# Tuning a minibinder for an Acidovorax XRE regulator

A lone histidine sits in a loop of the target site, alongside helices bearing serines, arginines and a lysine. The target is a DNA-binding XRE family transcriptional regulator from an unclassified Acidovorax, possibly one domain of it. All structures and binding effects here are computed, not measured.

Target sequence: MAKRVGNPVNPIPVDVHNALQSMADRATVARKARSLTQADLARLSNVGLSTISSIEAGHDGVTLASLLKVLSALDLLDQADQIFCLEKDPALVEYGREKLSKWGRGRR

Starting 87-residue binder: SEIERLEREIEEVLEELSRESGFYPGVIDNAARDAREDIPDEEEQEEQMRELLAEGPGGVTPRVEELIERLLELLRELAEAEEAAAQ

Residues belong to the binder unless marked as the target's. Each candidate modifies the working design, meaning the best so far, and is compared with it.

## V27L, D34W

Problem: V27L with D34W: keep or toss?

Solution: Toss; predicted binding worsens greatly. In helix 2, V27 rests against target S53, S54 and H59, while D34 forms salt bridges with target R31 and K32. The candidate cannot be placed reliably; added bulk and lost charge may both contribute.

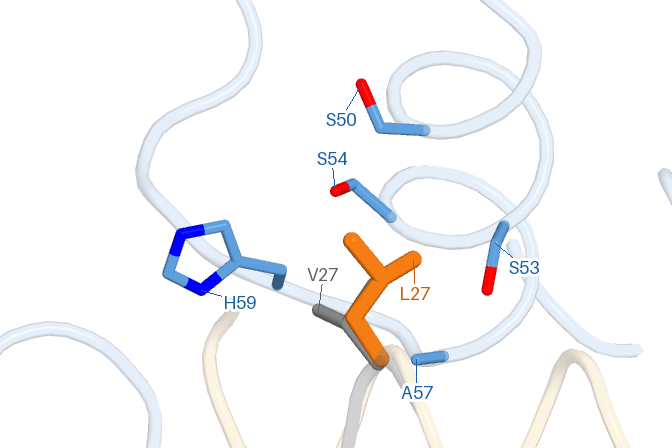
V27L overlaid on the earlier pose near target S53, S54 and H59, with the old side chain gray, the new orange and the target blue. In every panel, a dashed line is a polar contact in that particular model; the text goes by what most predictions agree on, which may be fewer bonds.

## Y24D, G26D, N30F, D34N

Problem: Where do Y24D, G26D, N30F and D34N leave the binder?

Solution: Behind the working design in predicted binding. F30 still touches target E56 and A57 but loses asparagine's hydrogen bonds to target Q38, S53 and the E56 backbone, a plausible cost. N34 replaces salt bridges with hydrogen bonds, and neither new aspartate adds a contact.

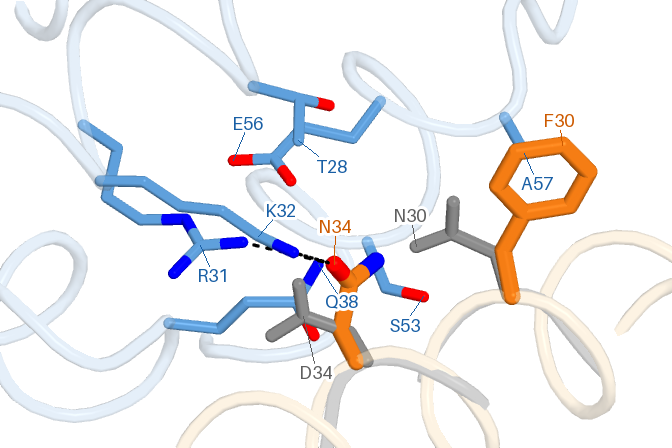
D34N and N30F near target R31, K32, Q38 and E56.

## D34L, E37Q, D38Q, E55K

Problem: With D34L, E37Q, D38Q and E55K, would the binder hold more firmly?

Solution: No, far less firmly, by prediction, and no dependable binding mode emerges. All three acids facing target R31 or K32 disappear, as does E55, which hydrogen-bonds to target L49 and S50. Charge complementarity probably suffers.

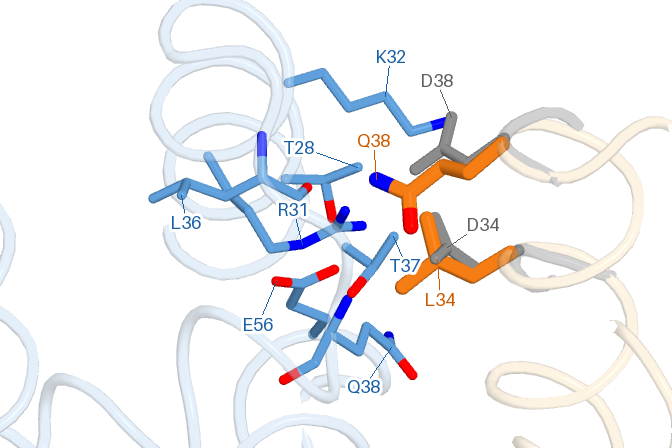
D34L and D38Q overlaid on the earlier pose near target R31 and K32.

## Y24P, G26E

Problem: Do Y24P and G26E give the target a stronger partner?

Solution: Yes, a stronger predicted partner, and both join the working design. Loop residue P24 preserves tyrosine's contact with target H59. Where glycine only brushed target A57, E26 hydrogen-bonds to that histidine. Proline may also stiffen the approach to helix 2, though neither mutation is tested alone.

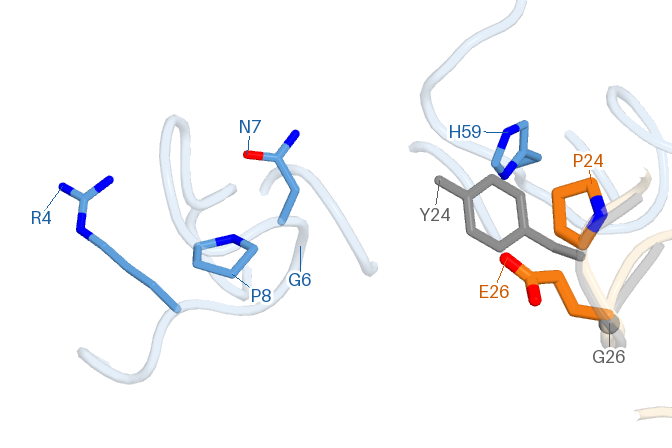
Y24P and G26E near target R4 and H59.

## A31F, L52F

Problem: With A31F and L52F, would the complex be more or less stable?

Solution: Much less stable, as modelled. F31 adds packing against target Q38, L49 and S53, while F52 retains leucine's contacts with target L49 and S50. However, E51 loses its salt bridge to target R43, and D38 its packing against target K32. Two neighboring rings may crowd the interface.

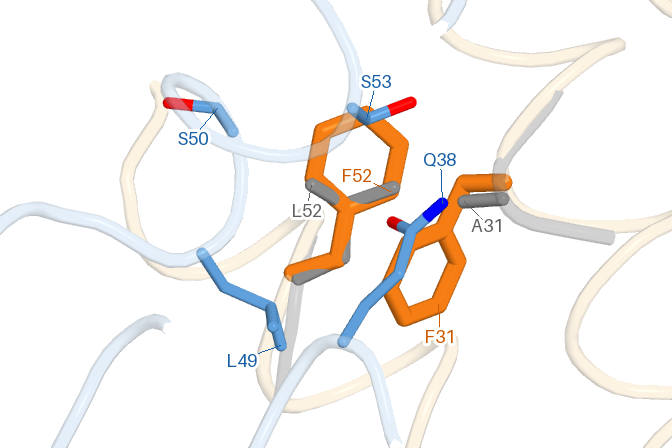
A31F and L52F near target Q38, L49, S50 and S53.

## E26R, A31D, E37M, E55R

Problem: E26R, A31D, E37M and E55R: keep or toss?

Solution: Toss; computed binding falls sharply, leaving the arrangement uncertain. The acids that engaged target H59, K32 and S50 are gone. Arginine at 55 probably cannot replace glutamate as an acceptor for the target's backbone hydrogen bonds.

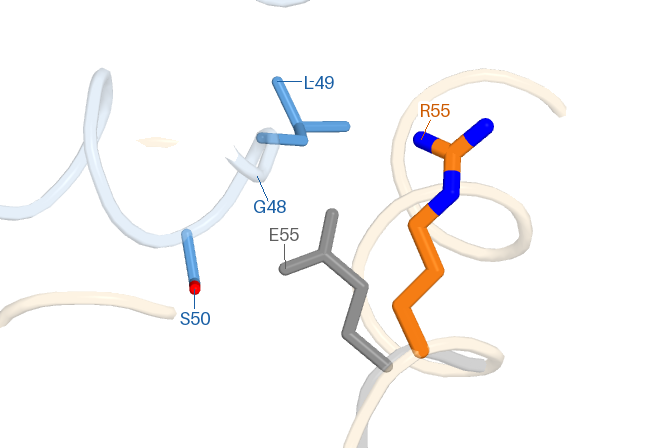
E55R overlaid on the earlier pose near target G48, L49 and S50.

## R19D, Q48W

Problem: Where does the candidate with R19D and Q48W stand?

Solution: Far behind in predicted binding, with no trustworthy placement. R19 in helix 1 has no lasting target contact, whereas Q48 in helix 3 lies against target A39. Tryptophan may be too large there.

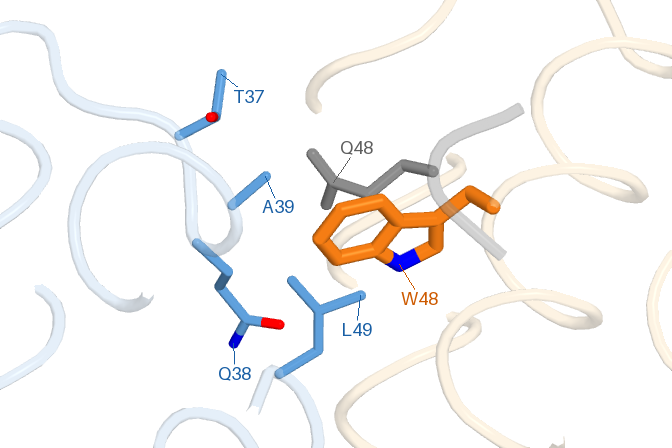
Q48W near target T37, Q38 and A39.

## F23E, A31G, E37L, L52F

Problem: Would F23E, A31G, E37L and L52F tighten the binder's hold?

Solution: No, the expected hold is far looser, and the new contacts are unresolved. The ring resting on target S50 from position 23 is removed, along with E37's salt bridge to target K32. Glycine may also destabilize helix 2.

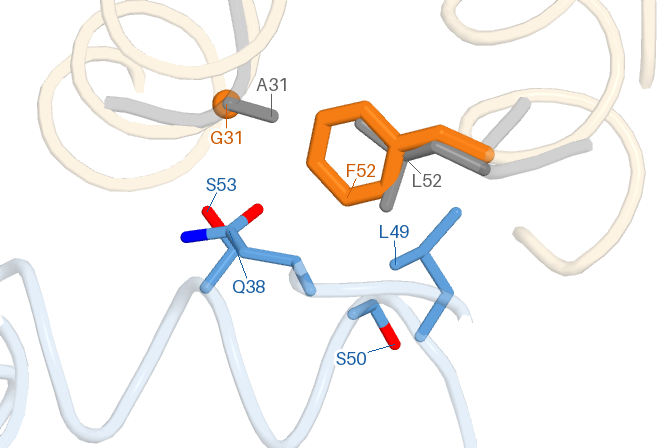
L52F and A31G near target L49, S50 and S53.

## I3E, D34P, E46K, L52F

Problem: Could I3E, D34P, E46K and L52F make a stronger partner?

Solution: No, a much weaker one is predicted, without a settled pose. I3 and E46 make no steady target contact. Proline removes D34's charge beside target R31 and K32 and probably distorts helix 2.

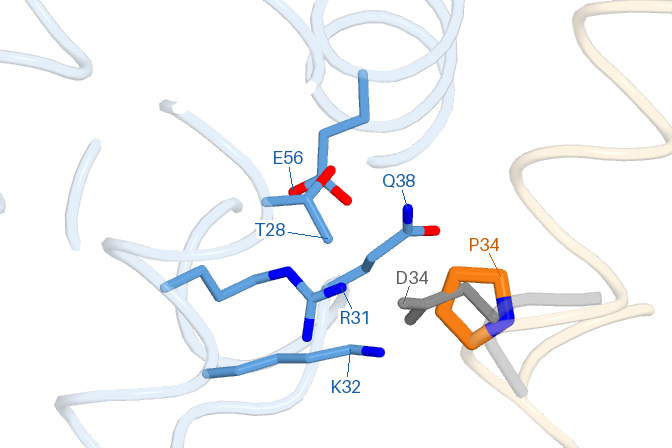
D34P near target R31, K32 and Q38.

## N30G, D34E, D38T, Q48K

Problem: If N30G, D34E, D38T and Q48K go in, is the complex more or less stable?

Solution: Far less stable, by computation, and its geometry is unclear. Glycine cannot supply N30's side-chain hydrogen bonds, nor threonine D38's salt bridges to target R31 and K32. Keeping an acid at 34 appears insufficient to compensate.

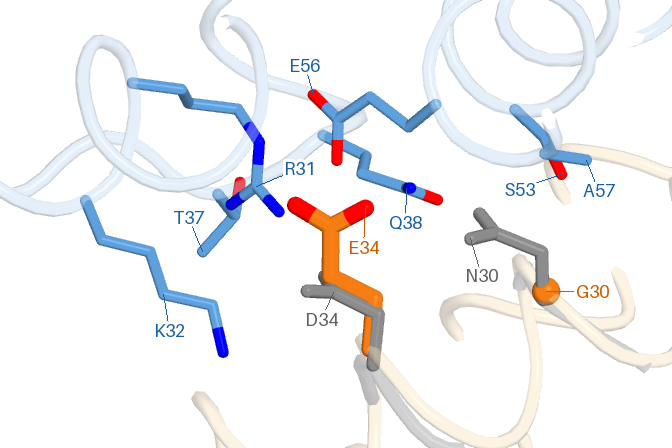
D34E and N30G overlaid on the earlier pose near target R31, K32, Q38 and E56.

## R19D, D34N, L52F, L53G

Problem: R19D, D34N, L52F and L53G: keep or toss?

Solution: Keep; predicted binding improves greatly, and all four enter the working design. N34 trades salt bridges for hydrogen bonds to target R31 and K32, possibly relieving repulsion from target E56. F52 extends leucine's packing on target L49 and S50 to target S53, and I39 now meets target T37.

Meanwhile, V27, N30 and A31 lose their hydrogen bonds to target S53. Positions 19 and 53 have no steady target contact before or after. Three of these mutations also appear in unsuccessful candidates, so context seems to matter, and none earns sole credit.

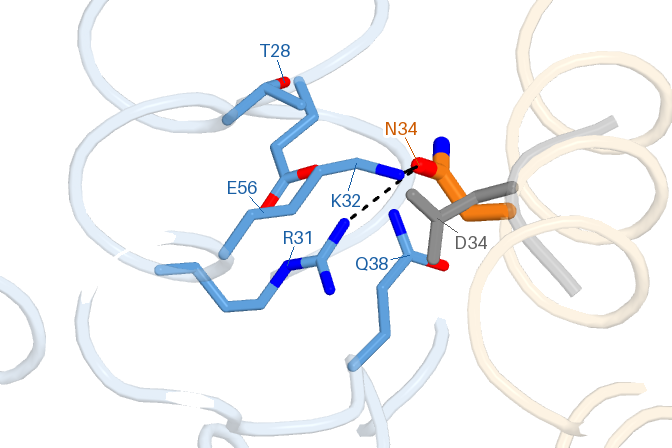
D34N near target R31, K32, Q38 and E56.

## V27N, A31H, N34S, Q48L

Problem: Where do V27N, A31H, N34S and Q48L place the binder?

Solution: Far behind in modelled binding, with no convincing fit. A polar side chain replaces the valine against target S53, S54 and H59. Histidine may crowd position 31, and serine may fall short of target R31 and K32.

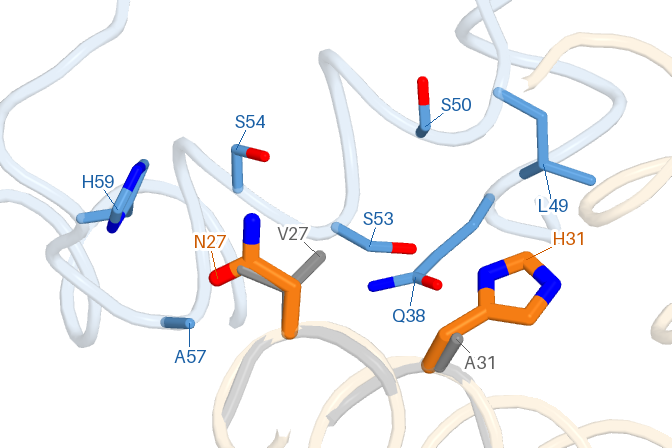
V27N and A31H overlaid on the earlier pose near target Q38, S53 and H59.

## A31T, F52I

Problem: Given A31T and F52I, would the binder grip more firmly?

Solution: No, less firmly, by prediction. T31 hydrogen-bonds to target S53, which alanine only grazed, but I52 loses the ring's contact with that serine. The new bond may not repay the lost packing.

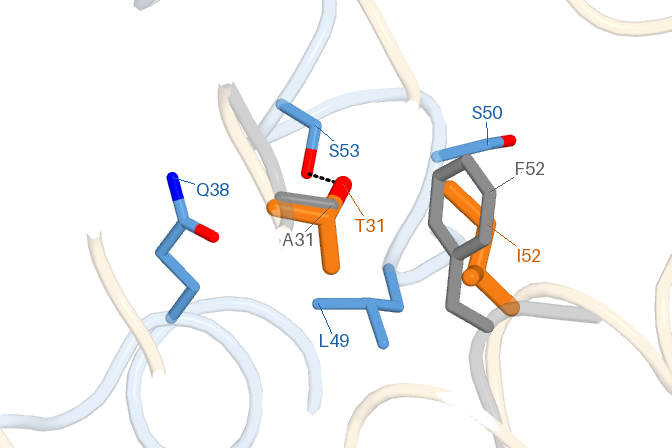
F52I and A31T near target L49, S50 and S53.

## G22A, E26Q

Problem: Do G22A and E26Q offer the target a stronger partner?

Solution: No, an equivalent one is predicted, so the working design stays. Loop position 22 makes no steady contact either way. E26 by now only skims target A57 and H59, as does glutamine, suggesting that its charge matters little here.

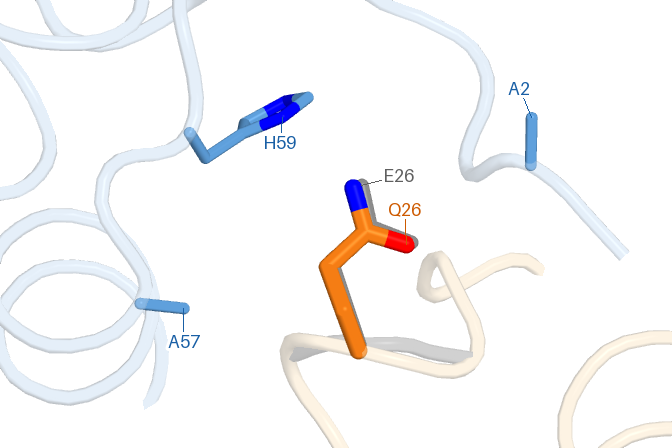
E26Q near target A57 and H59.

## N30V, I39V

Problem: Would N30V and I39V make the complex more or less stable?

Solution: Less stable, as computed. V30 lies against target S53, E56 and A57 but cannot reproduce asparagine's hydrogen bonds to target Q38 and the E56 backbone. The shorter V39 scarcely reaches target T37. Either loss could matter.

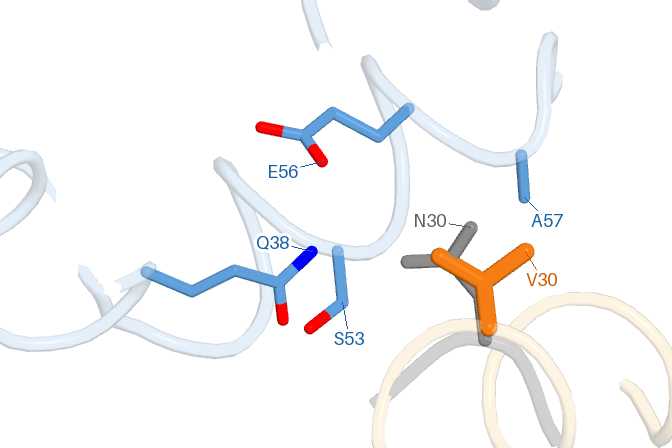
N30V near target Q38, S53, E56 and A57.

## D19R, F23Q, A31V, F52L

Problem: D19R, F23Q, A31V and F52L: keep or toss?

Solution: Toss; expected binding worsens. Q23 hardly reaches target S50, where phenylalanine packed, and L52 gives up target L49 and S53. R19 and V31 add little contact. V27 and N30 regain hydrogen bonds to target S53 but lose other contacts. Removing both rings is a likely cost.

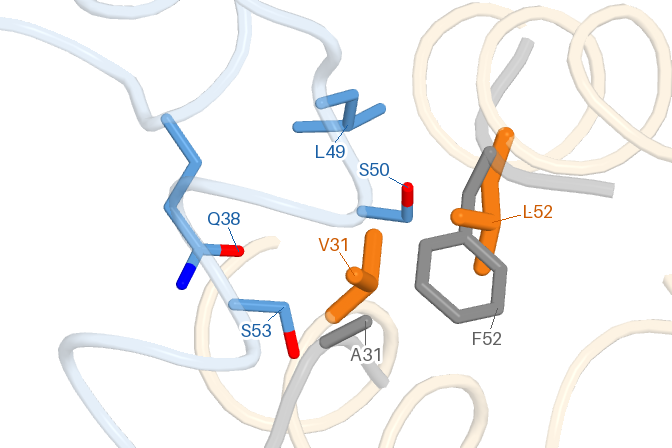
F52L and A31V near target L49, S50 and S53.

## S18Y, P24N, E26V, E51V

Problem: Where does a binder with S18Y, P24N, E26V and E51V stand?

Solution: Far behind in predicted binding, with its placement in doubt. Valine cannot form E51's salt bridge to target R43, and losing P24 may loosen the loop against target H59. Tyrosine also adds bulk where S18 just brushed target R4.

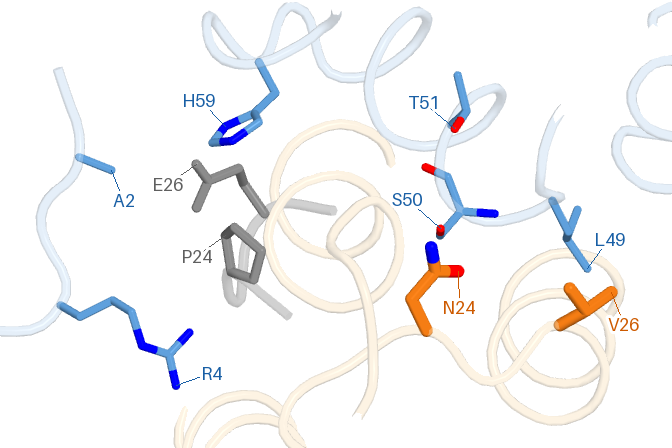
E26V and P24N overlaid on the earlier pose near target R4 and H59.

## A31F, E44R

Problem: Would A31F and E44R give a firmer hold?

Solution: No, the modelled hold is less firm. F31 packs against target Q38, L49 and S53, well beyond alanine's light touch, yet I39 and Q48 lose their packing on target T37 and A39. R44 makes no steady contact. The ring may wedge the surfaces apart.

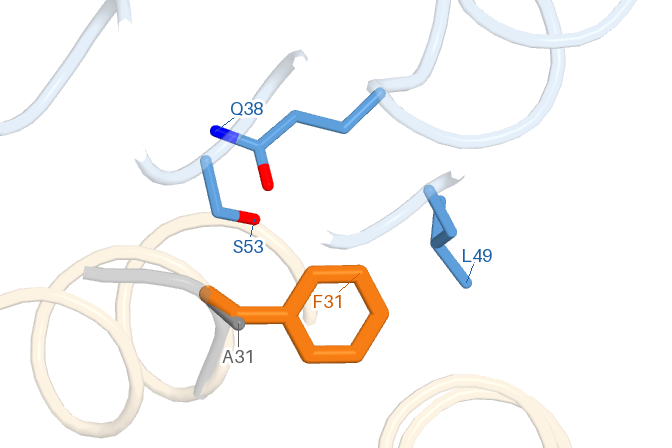
A31F near target Q38, L49 and S53.

## E26H, N34P

Problem: Could E26H and N34P give the target a stronger partner?

Solution: No, a far weaker predicted partner. H26 settles against target A57, but P34 loses asparagine's contacts with target R31, K32 and Q38. Packing by I39 and Q48 also disappears, consistent with proline disturbing helix 2.

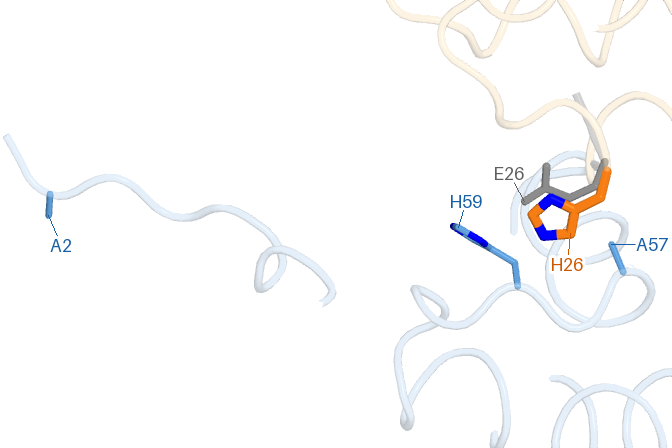
E26H near target A57 and H59.

## What this target wants

The best design carries R19D, Y24P, G26E, D34N, L52F and L53G. It is predicted to bind far better than the start, with a confidently modelled interface.

Final sequence: SEIERLEREIEEVLEELSDESGFPPEVIDNAARNAREDIPDEEEQEEQMREFGAEGPGGVTPRVEELIERLLELLRELAEAEEAAAQ

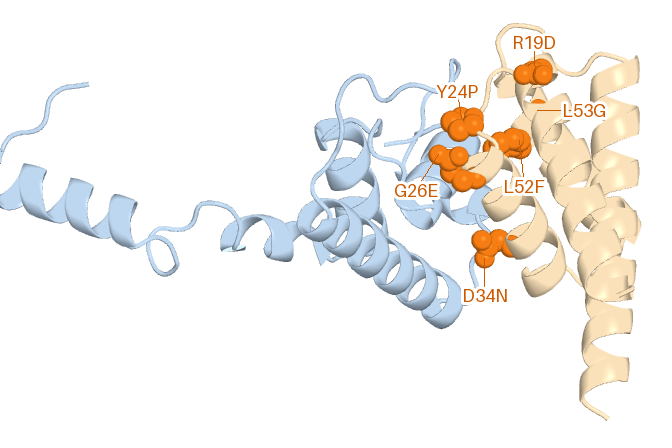
The final complex, with the target pale blue, the binder pale orange and mutated side chains as orange spheres.

The predictions favor a polar face on helix 2: asparagine at 30 for target Q38 and E56, and asparagine at 34 with acids at 37 and 38 for the basic patch of target R31 and K32. On helix 3, they favor E51 for target R43, E55 for the backbone of target L49 and S50, and Q48 against target A39.

Packing comes from F23 and F52 around target S50, compact P24 and V27 against target H59, and I39 on target T37. Alanine remains the preferred residue at 31.

The predictions disfavor proline at 34, extra bulk at 27, 31 or 48, nonpolar replacements at 30, and removing the acids at 37, 38, 51 and 55. Because every candidate combines mutations, each single-position preference remains an inference.